# Substitutions in a nanobody against a Fur-family regulator

A leucine on a helix of the target, a Fur-family transcriptional regulator from Erysipelotrichaceae, lay at the centre of the modelled binding site, with aromatic and charged side chains nearby.

Target sequence: MRKSSKQRDMIMNYMYGACEHVSAEQIFKDLNASGQKISLATVYRNLNILVEMNEIKKIAHSNEGYRYDITCRPHYHLHCIKCDRIVDLEIPYDEELQKMLIAKSGLAISSHSVMAEGVCEKCAGKKK

Starting nanobody: QVQLVESGGGLVQAGGSLRLSCAASRSISSSTIFGWYRQAPGKQRELVADIDPKGDTYYADSVKGRFTIARDNAKNTAYLQMNSLKPEDTAVYYCNALDIDYDGRELWGQGTQVTVSS

Predicted starting complex, target first:
């Protein structure tokens, strides 16, 4: 397992904030525009390490090189008992719950999710 | 089997100029980042500049405004124009080629000495 690095963490945090697939050039430009000092090669080296670690995916683009996609933490969901739709809840991923699951089970748990049961905004909103 | 060959190093007076060249011995991926690094005696190797296939560049603060990196894709060659040289620029300069495709393959040259006399 490779050691953590400040520059690698910086790239990870950028990608979590974007939550979309991005090019290495966009990462380079945005980080340097924000006042970071990171070379092109350093961006690419750390992206390759993150791909090797299975933290991100490298997606071939037919004529423009590569894009990199981070698996965002699962958003929590609501199953609407009225319309049977599944909608996203705007609730941040609970990292403390994730830590507790690992600590209590002793297992290598990579993520968790929550599916709530209830009534979605569309079905409830018509009542006003 | 691809080799990087640096040239253009040497001895120069402070305030002078040198142009380093780094030629790949065979055709290399069009998706290559060329970089110049340097290592002074007793110091760690440091990045001087790099350039991607589209021509985006990055420079270390210590060389901004004095050094210019360029590439000629048809010749598989990178250049470092070094102007307003200072004694602290004295180092072995290394060319680096990083393949940004599938495996991230990286090549290093053997280095060329640059000595700036005061």
């Amino acid at each position: 397992m490779r050691k953590s690095s400040k520059q690698r963490d910086m790239i990870m945090n950028y990608m979590y904030g974007a939550c979309e697939h991005v090019s290495a050039e966009q990462i380079f430009k945005d980080l340097n525009a924000s006042g970071q000092k990171i070379s092109l090669a350093t961006v690419y080296r750390n992206l390759n390490i993150l791909v090797e670690m299975n933290e991100i995916k490298k997606i071939a683009h037919s004529n423009e090189g590569y894009r990199y996609d981070i698996t965002c933490r699962p958003h929590y969901h609501l199953h609407c008992i009225k319309c049977d739709r599944i909608v996203d809840l705007e609730i941040p991923y609970d990292e403390e719950l994730q830590k507790m699951l690992i600590a209590k089970s002793g297992l290598a748990i990579s993520s968790h999710s929550v599916m709530a049961e209830g009534v979605c905004e569309k079905c409830a909103g018509k009542k006003k | 089997q691809v080799q990087l060959v640096e040239s253009g190093g040497g001895l120069v007076q402070a305030g002078g100029s040198l142009r380093l060249s780094c030629a790949a011995s065979r055709s290399i991926s069009s998706s290559t980042i060329f970089g110049w690094y340097r290592q002074a005696p007793g110091k760690q190797r440091e990045l001087v500049a790099d350039i991607d296939p589209k021509g985006d560049t990055y420079y270390a603060d210590s060389v901004k405004g004095r050094f210019t990196i360029a590439r000629d894709n048809a010749k598989n060659t990178a250049y470092l124009q070094m102007n307003s040289l200072k004694p602290e620029d004295t180092a072995v300069y290394y060319c680096n080629a990083l393949d940004i495709d599938y495996d991230g393959r990286e090549l290093w040259g053997q280095g060329t000495q640059v000595t700036v006399s005061s």

All structures and binding outcomes here were computed, not measured. Numbering is sequential along each chain rather than by an antibody scheme. Each step changed the parent, the best nanobody so far, and every substituted residue belonged to the nanobody.

## Step 1: Tyr58 to Asn

Tyr58, in CDR2, lay against the target's Phe28, Lys37, Ile38 and Ser39. As a result of its change to Asn, much predicted affinity was lost. No reliable pose emerged, probably because a small amide could not cover the same surface as a ring.

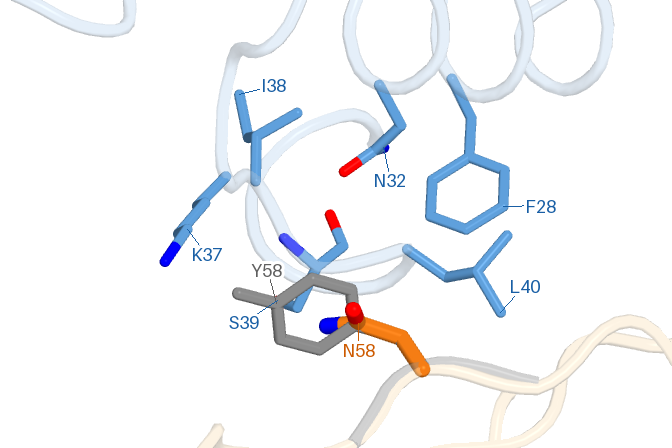
Tyr58 to Asn overlaid on the parent's pose near Phe28 and Lys37 to Leu40, with the old side chain gray, the new orange and target residues blue. Here and below, any dashes link polar atoms that lie close in one sampled model; the text goes by what most predictions agree on, which may be fewer bonds.

## Step 2: Asp50 to Asn, Asp101 to Glu, Glu106 to Tyr

Asp50 (CDR2) hydrogen-bonded to the target's Ser39 and the backbone of Leu40 and Ala41. In CDR3, Asp101 contacted target Lys58 and Tyr66, and Glu106 formed a salt bridge with Arg45. The thing to know about these substitutions is that they greatly weakened the predicted interaction. The pose became uncertain, perhaps because two interface charges disappeared together.

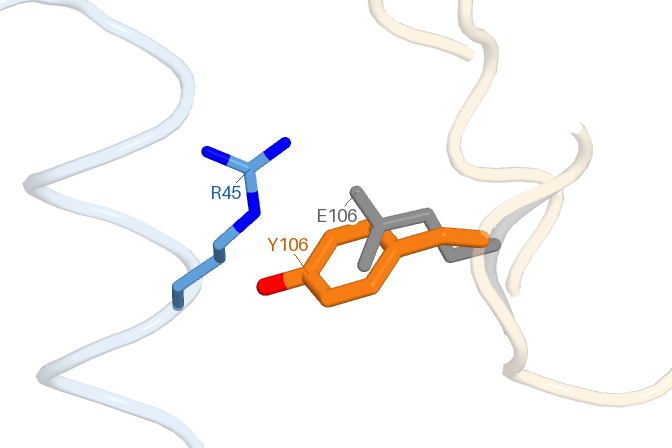
Glu106 to Tyr overlaid on the parent's pose beside target Arg45.

## Step 3: Ile51 to Leu, Thr57 to Asn, Asn96 to Tyr

Ile51 and Thr57 (CDR2) only brushed the target, while Asn96 (CDR3) hydrogen-bonded to its Arg45. If these substitutions went ahead, the parent was expected to remain the better binder. The variant had no dependable pose. Tyrosine may have crowded the arginine, though it was not tested alone.

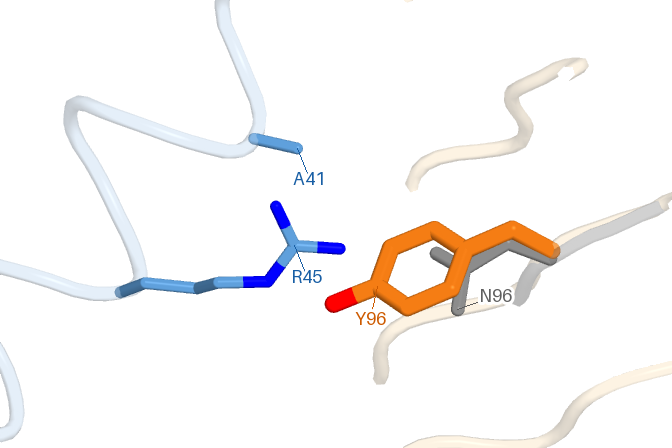
Asn96 to Tyr overlaid on the parent's pose near target Ala41 and Arg45.

## Step 4: Tyr58 to Leu

Tyr58 spanned the target's Phe28 and its Lys37 to Ser39 loop. Following the change to Leu, the nanobody was predicted to bind more weakly. The pose was again uncertain. The loss was smaller than with Asn, suggesting that hydrophobicity helped but could not replace a flat ring.

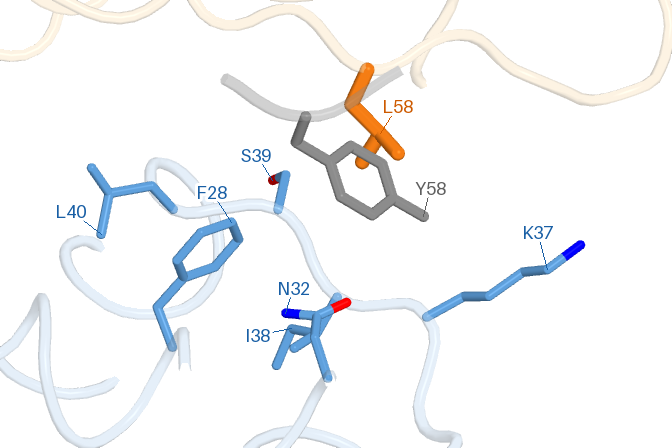
Tyr58 to Leu near target Phe28 and Lys37 to Leu40.

## Step 5: Asp50 to Tyr, Leu98 to Phe, Gly104 to Leu

Asp50 bonded to the target's Ser39 to Ala41 stretch. In CDR3, Leu98 touched target Ala41 and Gly104 grazed Asn48. With all three enlarged, predicted binding was weaker than for the parent. No trustworthy pose was found, possibly because of crowding or the loss of Asp50's hydrogen bonds.

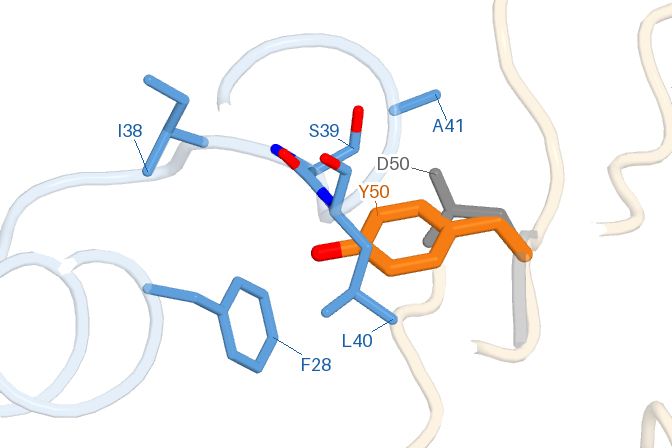
Asp50 to Tyr overlaid on the parent's pose near target Ser39, Leu40 and Ala41.

## Step 6: Thr32 to Val, Tyr58 to Phe, Asp103 to Pro

Thr32 (CDR1) and Asp103 (CDR3) had no lasting target contact, while Tyr58 covered the patch beside target Phe28. Honestly, this mutant looked like an improvement in predicted binding, and it became the parent. Phe58 kept the ring's contacts and added target Asn32, Pro103 met target Asn48, and Val32 made none. Proline may have steadied CDR3, but the step did not separate the contributions.

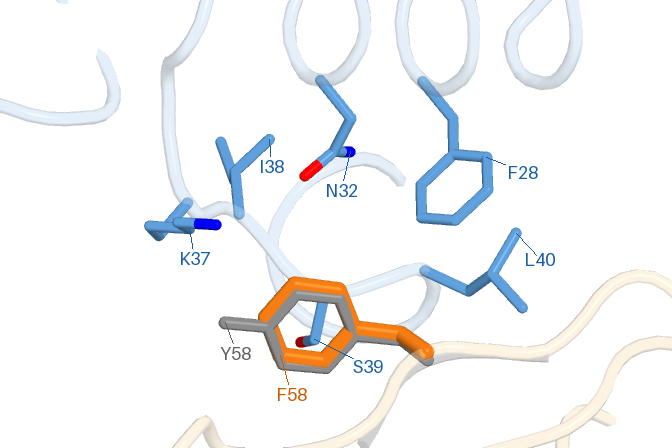
Tyr58 to Phe near target Phe28, Asn32 and Lys37 to Leu40.

## Step 7: Asp52 to Gly, Thr57 to Leu, Leu98 to Glu

Asp52 (CDR2) touched target Leu40, close to the like-charged Glu25. Thr57 was peripheral, and Leu98 rested on target Ala41 and Arg45. As a result of these substitutions, predicted affinity was lost. Glu98 formed a salt bridge with Arg45 but left Ala41, while Gly52 and Leu57 made only glancing contacts. Hydrogen bonds from Asp50 to target Ser39 and Asn96 to Arg45 vanished, which may have outweighed the gains.

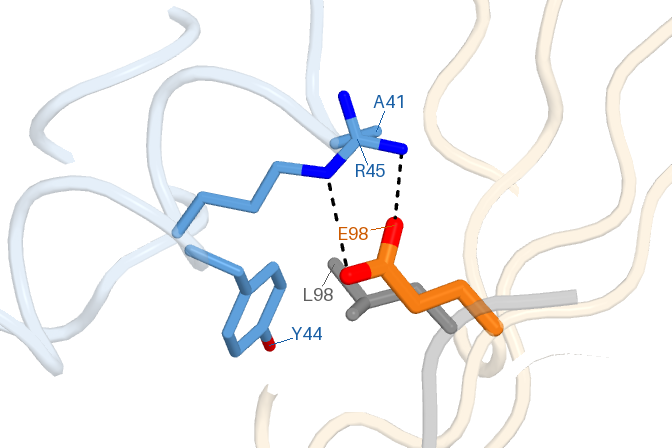
Leu98 to Glu near target Ala41, Tyr44 and Arg45.

## Step 8: Ile100 to His, Glu106 to Asp

Ile100 (CDR3) sat against the target's Tyr44 and Tyr66, and Glu106 paired with its Arg45. These substitutions greatly weakened the modelled interaction and left no reliable pose. Histidine may have been too polar for the tyrosines, or aspartate too short for the salt bridge.

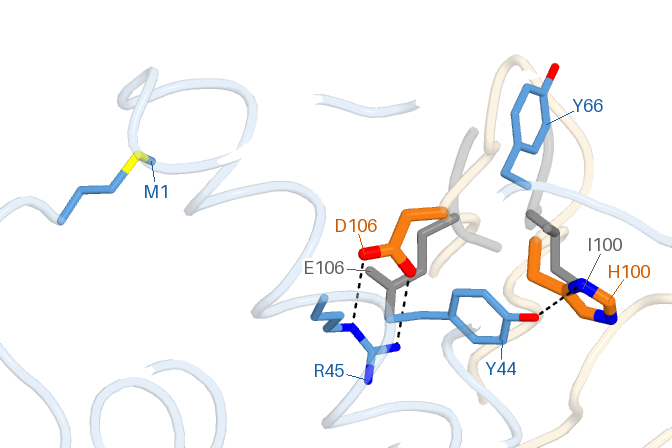
Ile100 to His and Glu106 to Asp near target Tyr44, Arg45 and Tyr66.

## Step 9: Asp50 to Met, Asp56 to Tyr

Asp50 bonded to target Ser39 and the adjoining backbone, while Asp56 (CDR2) touched target Leu40 and paired with Lys29. If these substitutions went ahead, the parent was expected to be by far the better binder. The pose was unresolved. Every variant lacking Asp50 had fared poorly, suggesting that its carboxylate suited the backbone NH groups starting the target's helix, although it was never changed alone.

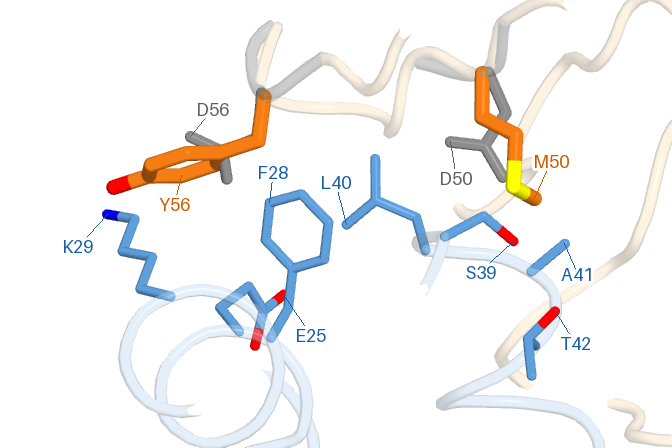
Asp50 to Met and Asp56 to Tyr overlaid on the parent's pose near target Lys29 and Ser39 to Ala41.

## Step 10: Ser31 to Asn

Ser31, in CDR1, had no persistent target contact. Following its change to Asn, the nanobody was predicted to bind more strongly, and this became the parent. Asn31 made no lasting contact either, so the contacts did not explain the gain.

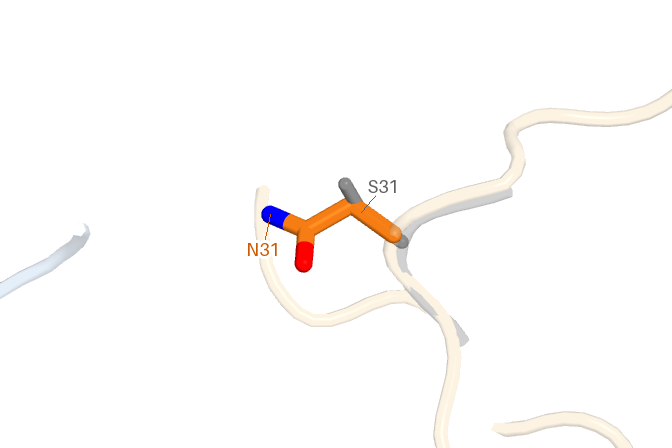
Ser31 to Asn, with no target residue close enough to draw.

## Step 11: Thr57 to Val

Thr57 skimmed the target's Phe28 and Leu40. With Val in place, predicted binding was about the same, and the parent was kept. The similarly shaped valine made the same faint contacts, suggesting that the hydroxyl contributed little.

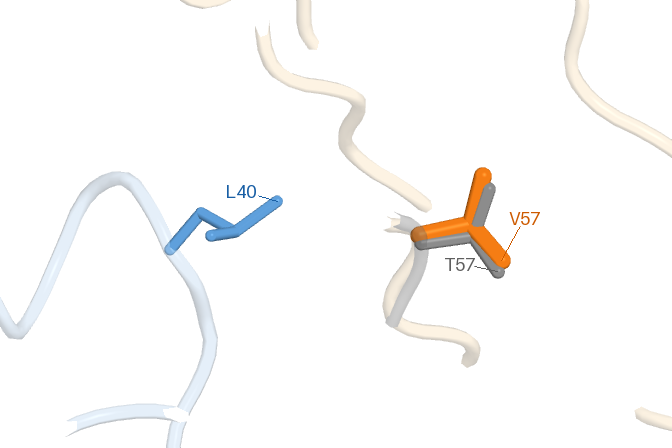
Thr57 to Val near target Leu40.

## Step 12: Lys54 to Asp

Lys54, in CDR2, just reached the target's Glu25. The Asp mutant looked like a step backward in predicted binding. It placed a negative charge near Glu25, where repulsion was the likely cost.

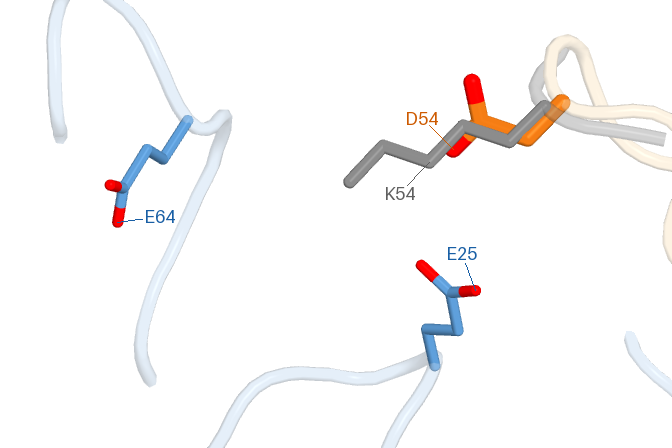
Lys54 to Asp near target Glu25 and Glu64.

## Step 13: Asp52 to Ser, Asp56 to Leu

Both aspartates touched target Leu40, with Asp52 near its Glu25 and Asp56 bridging to its Lys29. As a result of these substitutions, predicted affinity was gained, and the variant became the parent. Ser52 kept the Leu40 contact without the like-charge pairing. Leu56 gave up the salt bridge but nestled against target Glu25, Phe28, Lys29 and Leu40. Reduced repulsion, wider nonpolar contact or both could account for the gain.

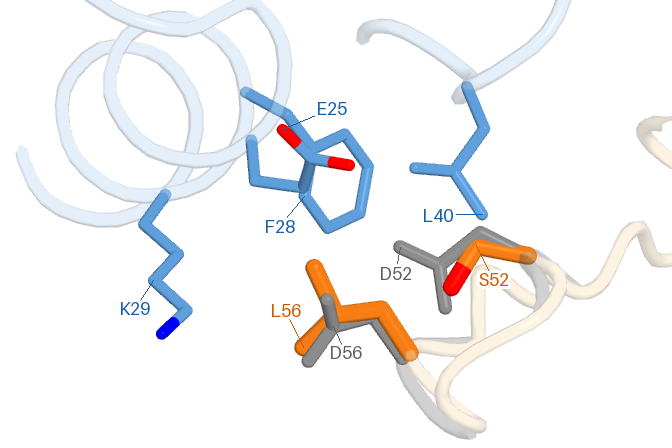
Asp52 to Ser and Asp56 to Leu near target Glu25, Phe28, Lys29 and Leu40.

## Step 14: Phe58 to Val, Ile100 to Leu, Asp101 to Asn

Phe58 covered the patch around target Phe28. Ile100 contacted the target's Tyr44, Tyr66 and Lys58, and Asp101 hydrogen-bonded to Tyr66. Together the substitutions sharply weakened the predicted interaction, leaving no credible pose. Losing the ring was a plausible cause given steps 1 and 4, but the CDR3 changes may have contributed.

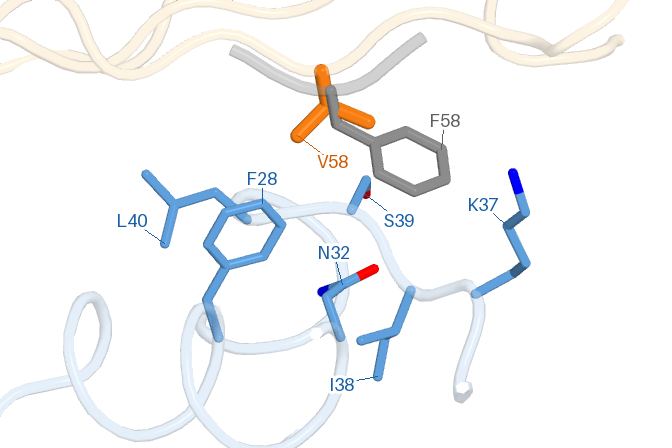
Phe58 to Val near target Phe28, Asn32 and Lys37 to Leu40.

## Step 15: Phe58 to Tyr

Phe58 touched the target's Phe28, Asn32 and Lys37 to Ser39. If Tyr were restored, the parent was expected to be roughly matched, so Phe58 stayed. Tyrosine made the same contacts. The hydroxyl seemed unimportant, hinting that the gain in step 6 came from its other substitutions.

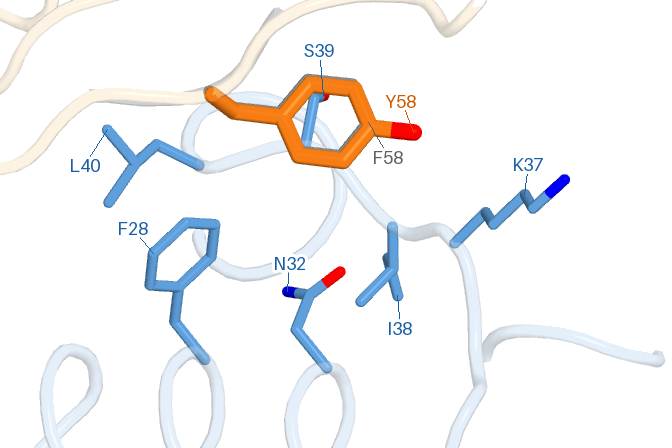
Phe58 to Tyr near target Phe28, Asn32 and Lys37 to Leu40.

## Step 16: Ile51 to Trp, Phe58 to Met

Ile51 grazed target Leu40, and Phe58 lay between target Phe28 and the neighbouring loop. Following these substitutions, the nanobody was predicted to bind far more weakly. Met58 kept most contacts but lost target Asn32, Trp51 made no stable contact, and framework Leu47 left target Ser39. The missing ring or distortion of CDR2 by tryptophan could have been responsible.

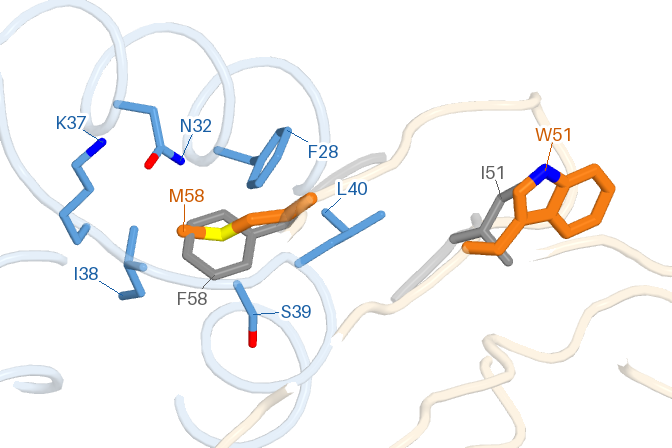
Ile51 to Trp and Phe58 to Met near target Phe28 and Lys37 to Leu40.

## Step 17: Ile100 to Leu, Pro103 to Tyr, Glu106 to Tyr

On the target, Ile100 contacted Tyr44, Tyr66 and Lys58, Pro103 touched Asn48, and Glu106 paired with Arg45. With these substitutions in place, predicted binding was weaker than for the parent. Leu100 retained only Tyr44, Tyr103 added Lys58, and Tyr106 traded the salt bridge for a hydrogen bond and packing. Hydrogen bonds from framework Tyr37 to Arg45 and Asp50 to target Ser39 also disappeared, suggesting a loosened interface.

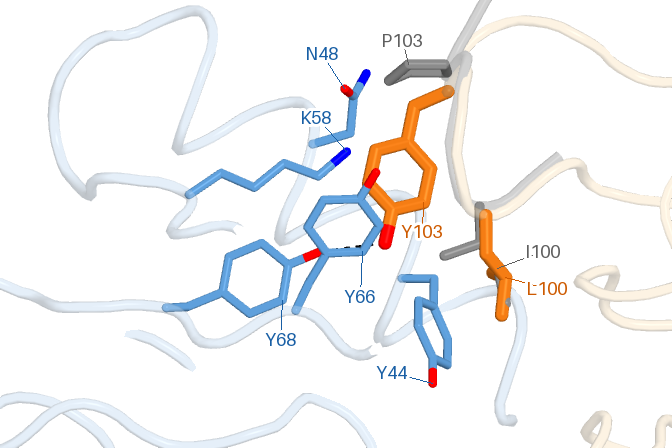
Ile100 to Leu and Pro103 to Tyr near target Tyr44, Asn48, Lys58 and Tyr66.

## Step 18: Phe34 to Trp, Phe58 to Tyr, Tyr102 to Asn

Phe34 (CDR1) and Tyr102 (CDR3) had no consistent target contact in the parent, while Phe58 lay beside target Phe28. Honestly, this mutant looked like a wash in predicted binding, and the parent stayed. Tyr58 preserved the ring's contacts and the other two made no lasting ones, which probably explained the tolerance.

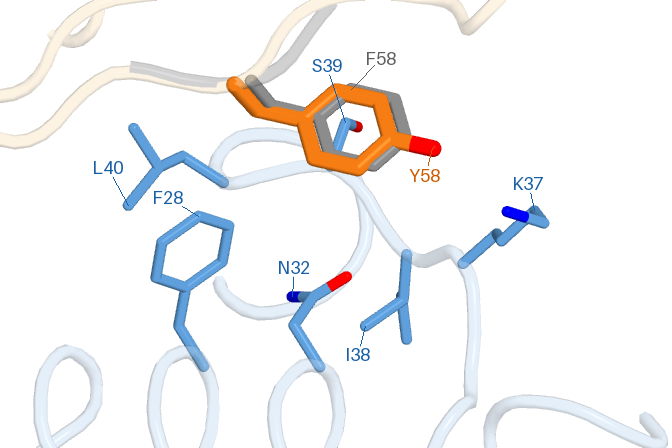
Phe58 to Tyr near target Phe28, Asn32 and Lys37 to Leu40.

## The resulting design

The best design came from step 13 and carried Asn31, Val32, Ser52, Leu56, Phe58 and Pro103. It had a confidently modelled interface and was predicted to bind far better than the starting nanobody.

Final sequence: QVQLVESGGGLVQAGGSLRLSCAASRSISSNVIFGWYRQAPGKQRELVADISPKGLTFYADSVKGRFTIARDNAKNTAYLQMNSLKPEDTAVYYCNALDIDYPGRELWGQGTQVTVSS

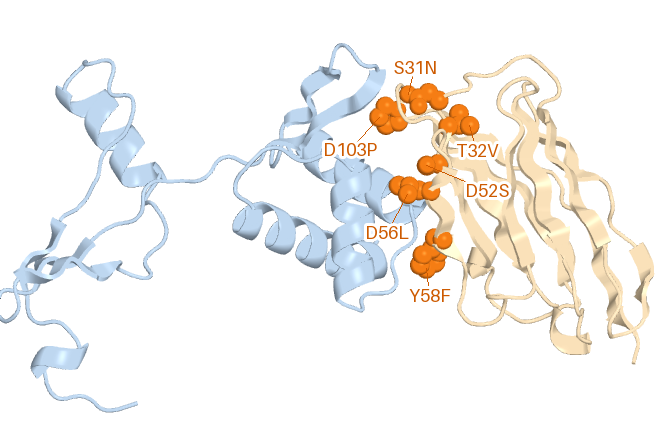
The final complex, with the target pale blue, the nanobody pale orange and the changed side chains as orange spheres.

## What this target wants from a binder

The predictions favored an aromatic ring, Phe or Tyr, at binder position 58, against target Phe28 and the Lys37 to Ser39 loop. Less directly, since these positions changed only in combinations, they favored Asp50 for hydrogen bonds to target Ser39 to Ala41, Ile100 against target Tyr44 and Tyr66, and Glu106 opposite target Arg45. Neutral Ser52 with hydrophobic Leu56 suited the surface around target Leu40. Framework Tyr37 and Asp61 held target Arg45 and Lys37, and Ile33 touched target Leu40, Ala41 and Tyr44, but none was varied.

The predictions argued against losing the ring at 58, replacing Asp50, shortening or neutralising Glu106, and placing negative charge near target Glu25.